# Mutating a helical minibinder against a bacterial RNA-binding protein

The target, a bacterial RNA-binding protein, posed a problem of mixed chemistry. Its site combined nonpolar side chains with acidic and basic ones across helix, strand and loop, so a binder had to cover greasy surface without stranding charges.

Target sequence: MNECDMRVGSIVLSTQGRDKGNYFLVVAVEKGFVYLADGGMRKLSQPKKKNVRHVSDSGKVVDAIAVKLLAKQKVFDSEVKSALRQFQQESGE

Starting binder: QEEEEEEEEEVTEKIRALNRNGRRHMRQYDRILRRLRREIREAEGDEERRRRLRRKLEMRENNREQFKEALRRVRRELREEQQQQ

The predicted pose of the binder on its target:
Amino acid sequence: MNECDMRVGSIVLSTQGRDKGNYFLVVAVEKGFVYLADGGMRKLSQPKKKNVRHVSDSGKVVDAIAVKLLAKQKVFDSEVKSALRQFQQESGE
Amino acid sequence: QEEEEEEEEEVTEKIRALNRNGRRHMRQYDRILRRLRREIREAEGDEERRRRLRRKLEMRENNREQFKEALRRVRRELREEQQQQ
């Protein structure tokens, strides 16, 4: 069993709930929880808080977005959406 | 004038946050890499697991280097923004 080291910028898969099967970007981390956005229905302004047990770490990190979030620079929802789309295209092939 | 002072304080706070959070993020990478290297050593005799762990290690090493480069770029941009005000 692999340990998950999710952090700001990680791409994760939801494994529970209404959004099961969807990919998200981690925008913040708390003890036992992650805050998720996808730039579409889950915008950066209203991320979803989820228990870490209900997500699976893909191993991919979008470092350019992570650095911006850590610097409190503006990140557009379109940037998140594009990064997730690109990841899914690479994974499907 | 008052708005310019507020903007300078915002950029200064962004630089401080970036430095603080950047160091924390780098420590997280270092911890992950140390653990993966240990797991590879402990998986002696399981060649399939060692290969998977080595691929994961390489990915995390690349992510760490890319994060450092992005960190340097954003820090430079913030300092330039700070100096032009």

All structures and effects on binding here were computational calls, with nothing measured. Each design was compared with the reference, the best binder so far. The first reference was the 85-residue starting binder, which could not be placed reliably on the target. Mutated residues always belong to the binder.

## Isoleucine in place of Leu18, aspartate in place of Asn21

Neither first-helix residue had assignable contacts. The pair's predicted effect on binding was negative. Placement remained uncertain, and the two mutations could not be judged separately.

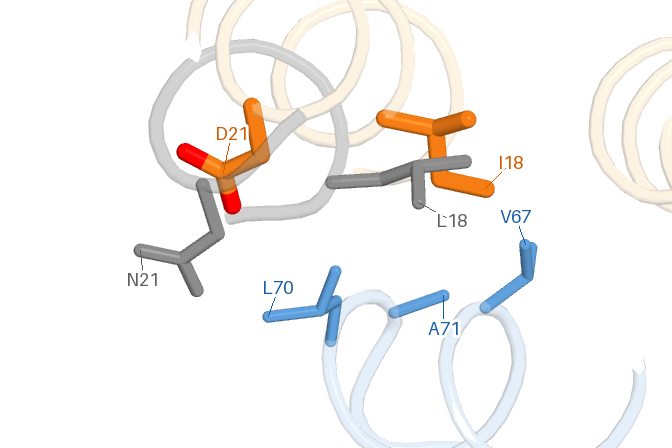
Isoleucine in place of Leu18 and aspartate in place of Asn21 near target Val67, Leu70 and Ala71, with old side chains gray, new ones orange and target residues blue. Throughout, dashed lines are the polar contacts of just the one model drawn; the text counts only contacts that most of the models share.

## Aspartate in place of Lys14

This mutation reversed a first-helix charge with no known partner. It was predicted to impair binding. With the complex still unsettled, no contact explained why.

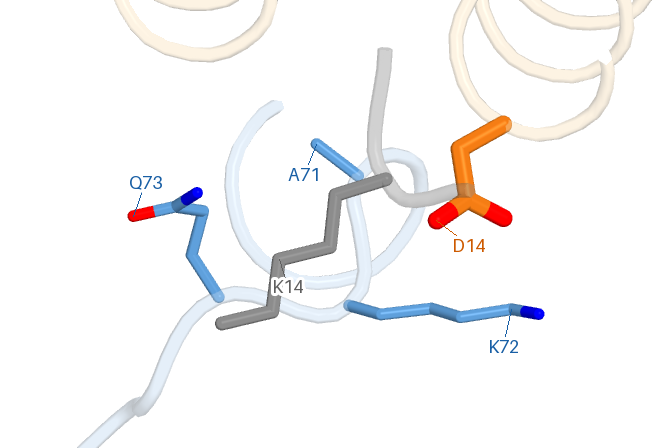
Aspartate in place of Lys14, with target Ala71, Lys72 and Gln73.

## Glutamine in place of Arg31, glutamate in place of Arg49

These arginines, one per helix, also lacked defined partners. On this prediction, binding would be about the same. Neither replacement touched the target consistently, and the starting binder remained the reference.

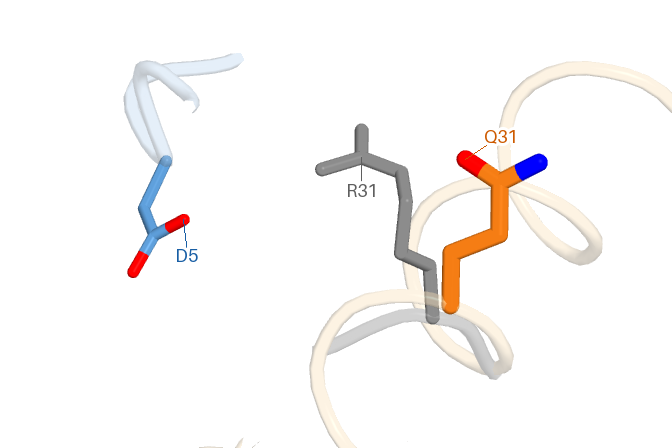
Glutamine in place of Arg31, with target Asp5.

## Leucine in place of Val74

Val74, on the second helix, had no established contacts. After the mutation, the binder showed a large gain in predicted affinity and became the reference. Leu74 packed against Val67 and Lys68 of the target helix. Its extra reach, and leucine's greater preference for helices, probably helped seat the binder.

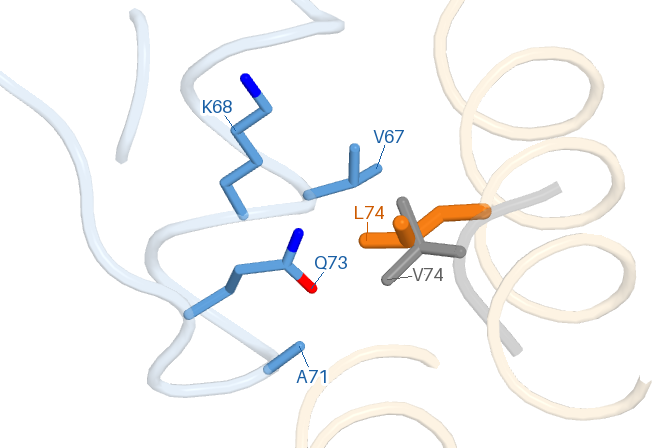
Leucine in place of Val74, with target Val67, Lys68, Ala71 and Gln73.

## Histidine in place of Ile32

Ile32, on the first helix, lay against target Asp5. The computed effect on binding was strongly negative. The binder lost its defined placement, suggesting that a polar ring could not replace aliphatic packing, even beside an acid.

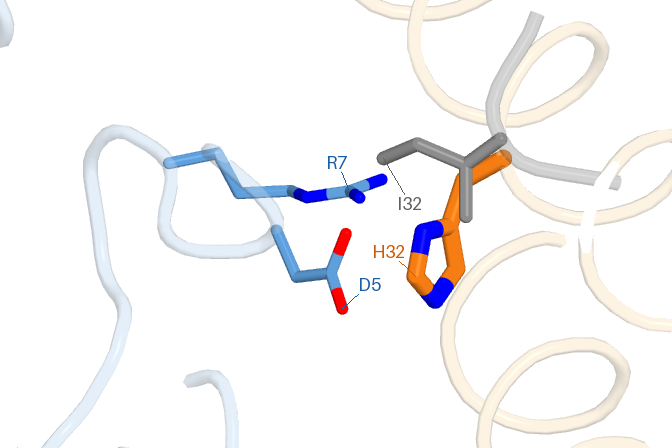
Histidine in place of Ile32, with target Asp5 and Arg7.

## Valine in place of Gln66

Gln66, on the second helix, only grazed target Asp63. Valine was predicted to impair binding severely, and the docking became unreliable. A branched, nonpolar side chain plausibly suited neither the helix nor the neighboring carboxylate.

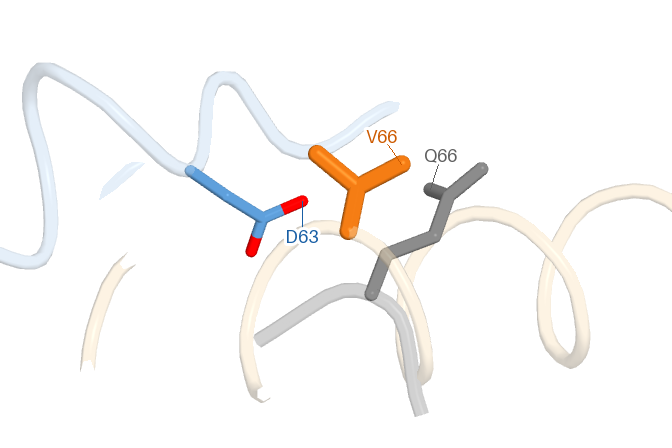
Valine in place of Gln66, with target Asp63.

## Leucine in place of Arg35

Arg35, on the first helix, packed against target Glu3 and formed a salt bridge with target Asp5. Modelled binding was much weaker. Leucine kept no lasting contact, probably lacking both the length and the charge for this acidic loop.

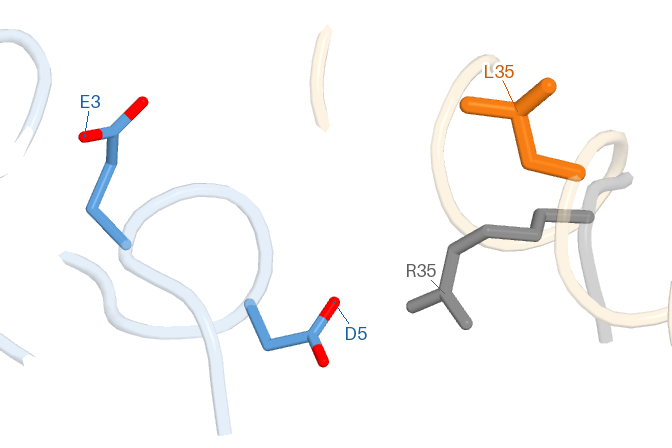
Leucine in place of Arg35, with target Glu3 and Asp5.

## Glutamine in place of Asn63

Asn63, on the second helix, hydrogen-bonded to the backbone of target Gly59. Predicted affinity rose, and this design became the reference. Gln63 kept that bond, added one to target Arg7 and packed against target Val61, although binder Met59 left target Gly59. One extra methylene apparently brought more partners within reach.

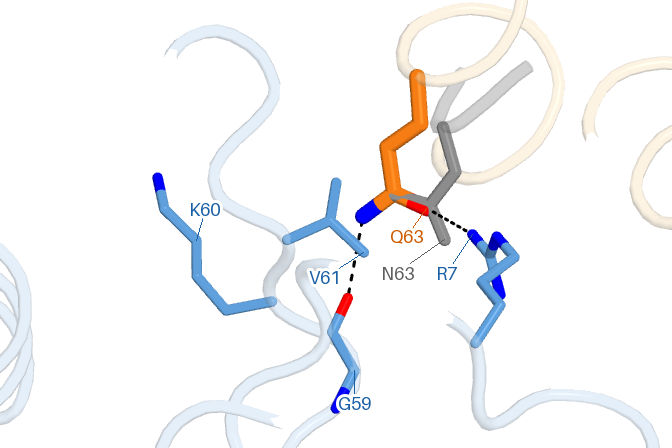
Glutamine in place of Asn63, with target Arg7, Gly59, Lys60 and Val61.

## Proline in place of Lys14, glutamate in place of Gln63

Lys14 now packed against and hydrogen-bonded to target Gln73, while Gln63 engaged target Arg7, Gly59 and Val61. The predicted effect on binding was strongly negative. No reliable placement survived. Either mutation could have been responsible: proline disrupts helices, and glutamate cannot donate a hydrogen bond to a backbone carbonyl.

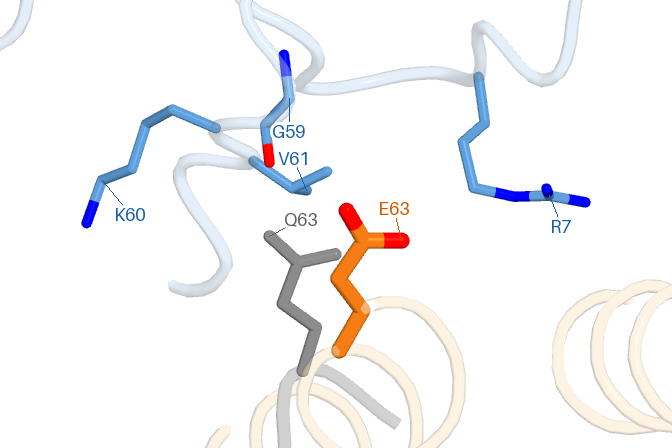
Glutamate in place of Gln63, with target Arg7, Gly59, Lys60 and Val61.

## Methionine in place of Lys14, aspartate in place of Phe67

Lys14 held target Gln73, and second-helix Phe67 covered target Val67 and Leu70. Together the mutations were predicted to impair binding badly. Met14 kept the packing but lost the hydrogen bond, while binder Asp67 gave up the nonpolar contacts and sat near the like charge of target Asp63. The aspartate looked the likelier cause, but was not tested alone.

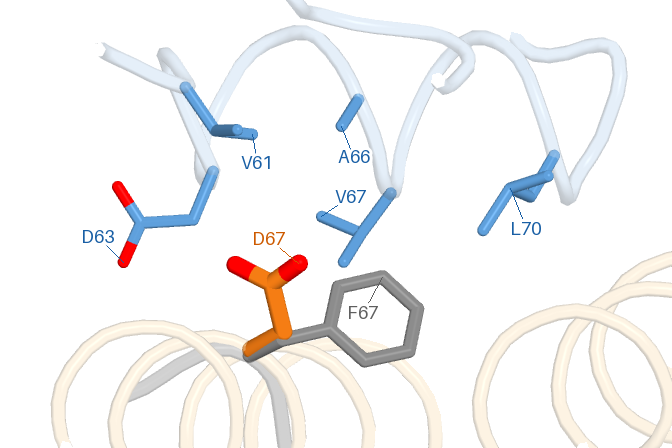
Aspartate in place of Phe67, with target Val61, Asp63, Ala66, Val67 and Leu70.

## Asparagine in place of Lys14

This mutation shortened the side chain bonded to target Gln73. On this prediction, binding would be weaker. Asn14 merely brushed target Ala71, Lys72 and Gln73, and binder Lys56 lost its salt bridge to target Asp5. Lysine's reach seemed useful here.

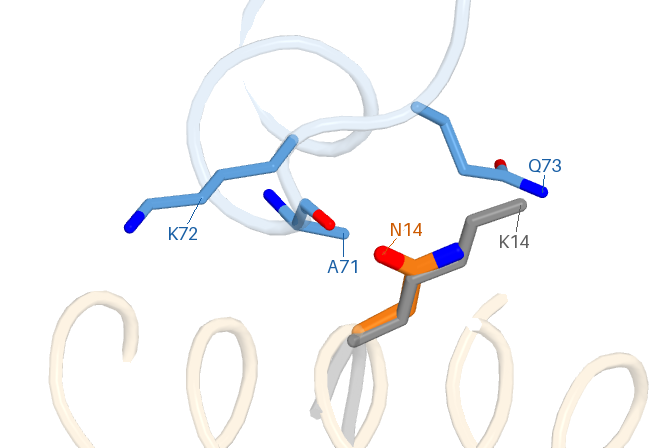
Asparagine in place of Lys14, with target Ala71, Lys72 and Gln73.

## Alanine in place of Leu78

Leu78, late in the second helix, made only glancing contact with target Ala71 and Gln73. Predicted affinity fell steeply, and the placement became uncertain. Such light contacts did not explain the loss; leucine may have supported the binder's own fold.

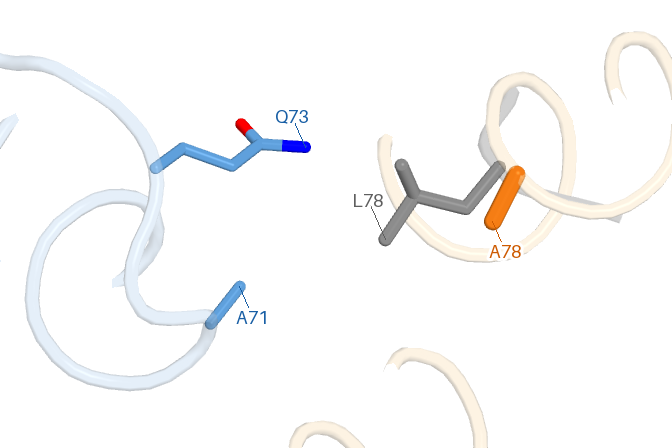
Alanine in place of Leu78, with target Ala71 and Gln73.

## Tyrosine in place of His25

His25, on the first helix, packed against target Arg7, Val8 and Leu70. The computed effect on binding was negative. Tyrosine kept those partners and binder Leu71 reached target Val67, but binder Lys56 and Arg60 lost their salt bridges to target Asp5. The larger ring may have shifted the binder.

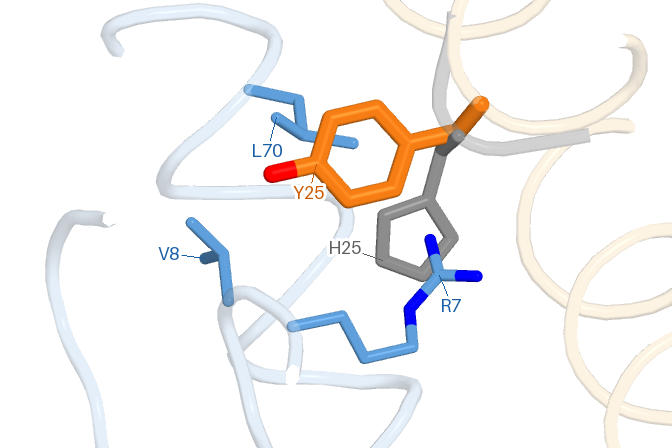
Tyrosine in place of His25, with target Arg7, Val8 and Leu70.

## Methionine in place of Ala17

Ala17, on the first helix, rested against target Ala71 and Lys72. Methionine was predicted to impair binding. It retained only Lys72, and contacts elsewhere with target Asp5, Val8 and Val61 were lost, as though its bulk hindered a close approach.

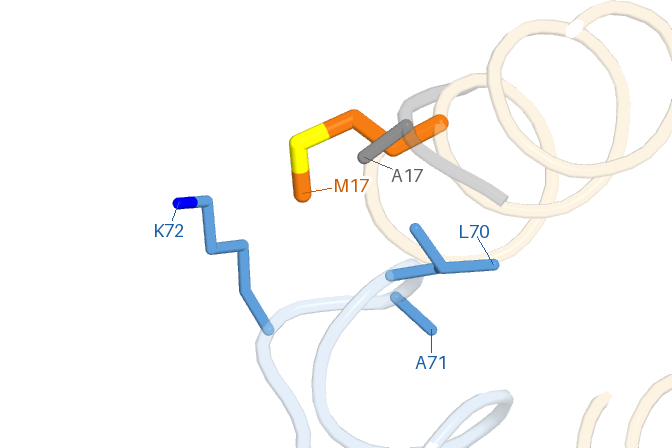
Methionine in place of Ala17, with target Leu70, Ala71 and Lys72.

## Lysine in place of Tyr29

Tyr29, on the first helix, packed against target Arg7 and hydrogen-bonded to it. Modelled binding was far weaker. Lysine found no stable partner, and although binder Gln28 picked up Arg7, contacts with target Val8 and Asp5 were lost. A cation was probably a poor substitute for a ring beside arginine.

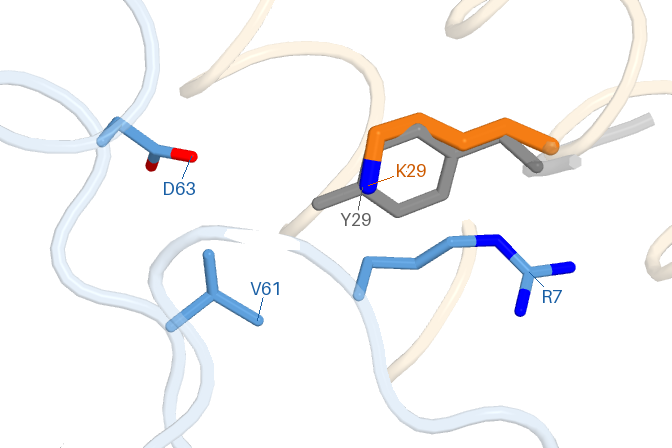
Lysine in place of Tyr29, with target Arg7, Val61 and Asp63.

## Tyrosine in place of His25, serine in place of Gln66

His25 lay against target Arg7, Val8 and Leu70, and Gln66 skimmed target Asp63. The pair raised predicted affinity and became the reference. Ser66 hydrogen-bonded to target Asp63, while Tyr25 kept the packing and added backbone-involving hydrogen bonds with target Arg7 and Val8. Binder Gln28 replaced Tyr29 in hydrogen-bonding to Arg7, and binder Lys56 lost target Asp5.

Since tyrosine alone had fared worse, serine made the difference in that background, perhaps by letting the ring settle. Serine alone was not tested.

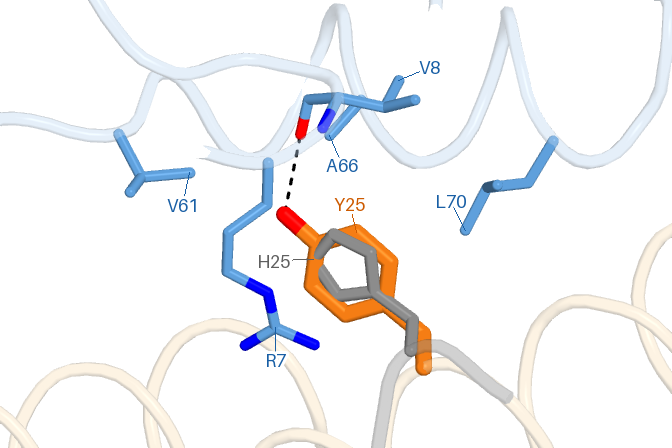
Tyrosine in place of His25, with target Arg7, Val8, Val61, Ala66 and Leu70.

## Tryptophan in place of Leu78

Leu78 still lightly touched target Ala71 and Gln73. The predicted effect on binding was strongly negative. Trp78 packed against target Ala71, but binder Ala17 lost that contact, suggesting crowding. With alanine also disfavored, the position seemed to need a medium-sized side chain.

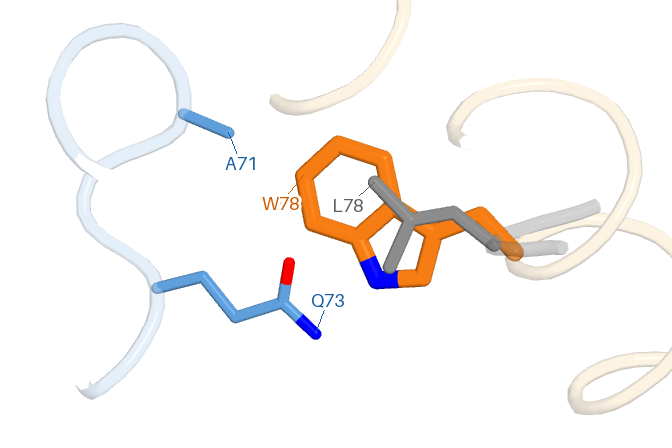
Tryptophan in place of Leu78, with target Ala71 and Gln73.

## The final binder and what the target wants

The best design carried Tyr25, Gln63, Ser66 and Leu74. It had a confidently modelled interface and was predicted to bind far better than the start.

Final binder: QEEEEEEEEEVTEKIRALNRNGRRYMRQYDRILRRLRREIREAEGDEERRRRLRRKLEMRENQRESFKEALRRLRRELREEQQQQ

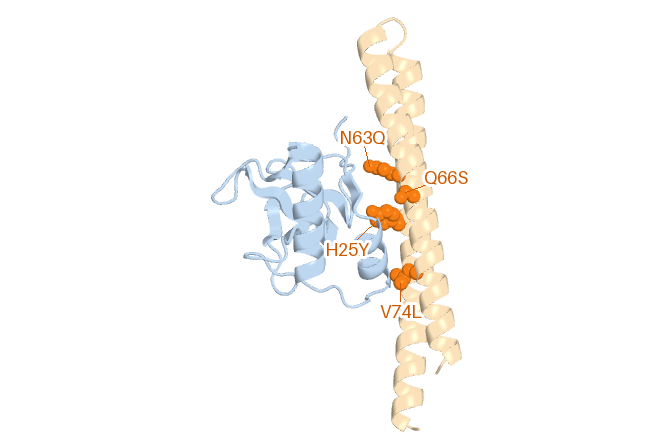
The final complex, with the target pale blue, the binder pale orange and side chains that differ from the start as orange spheres.

The predictions favored nonpolar cover for the target helix around Val67, Leu70 and Ala71, supplied by binder Leu74, Phe67 and Leu18. Nearby, the binder did best with a small residue at 17, a long hydrogen-bond donor at 14 and leucine at 78.

At the target's N-terminal loop, they favored binder Tyr25 and Tyr29 against Arg7, aliphatic Ile32 against Asp5, and binder Arg35 and Arg60 paired with the acids. Neutral polar groups completed the interface: binder Gln63 for the backbone of target Gly59, and binder Ser66 for target Asp63.

They disfavored extra bulk beside target Ala71, lysine facing target Arg7, valine or probably an acid facing target Asp63, removal of the charge at binder position 35, and tyrosine at 25 without the accompanying serine.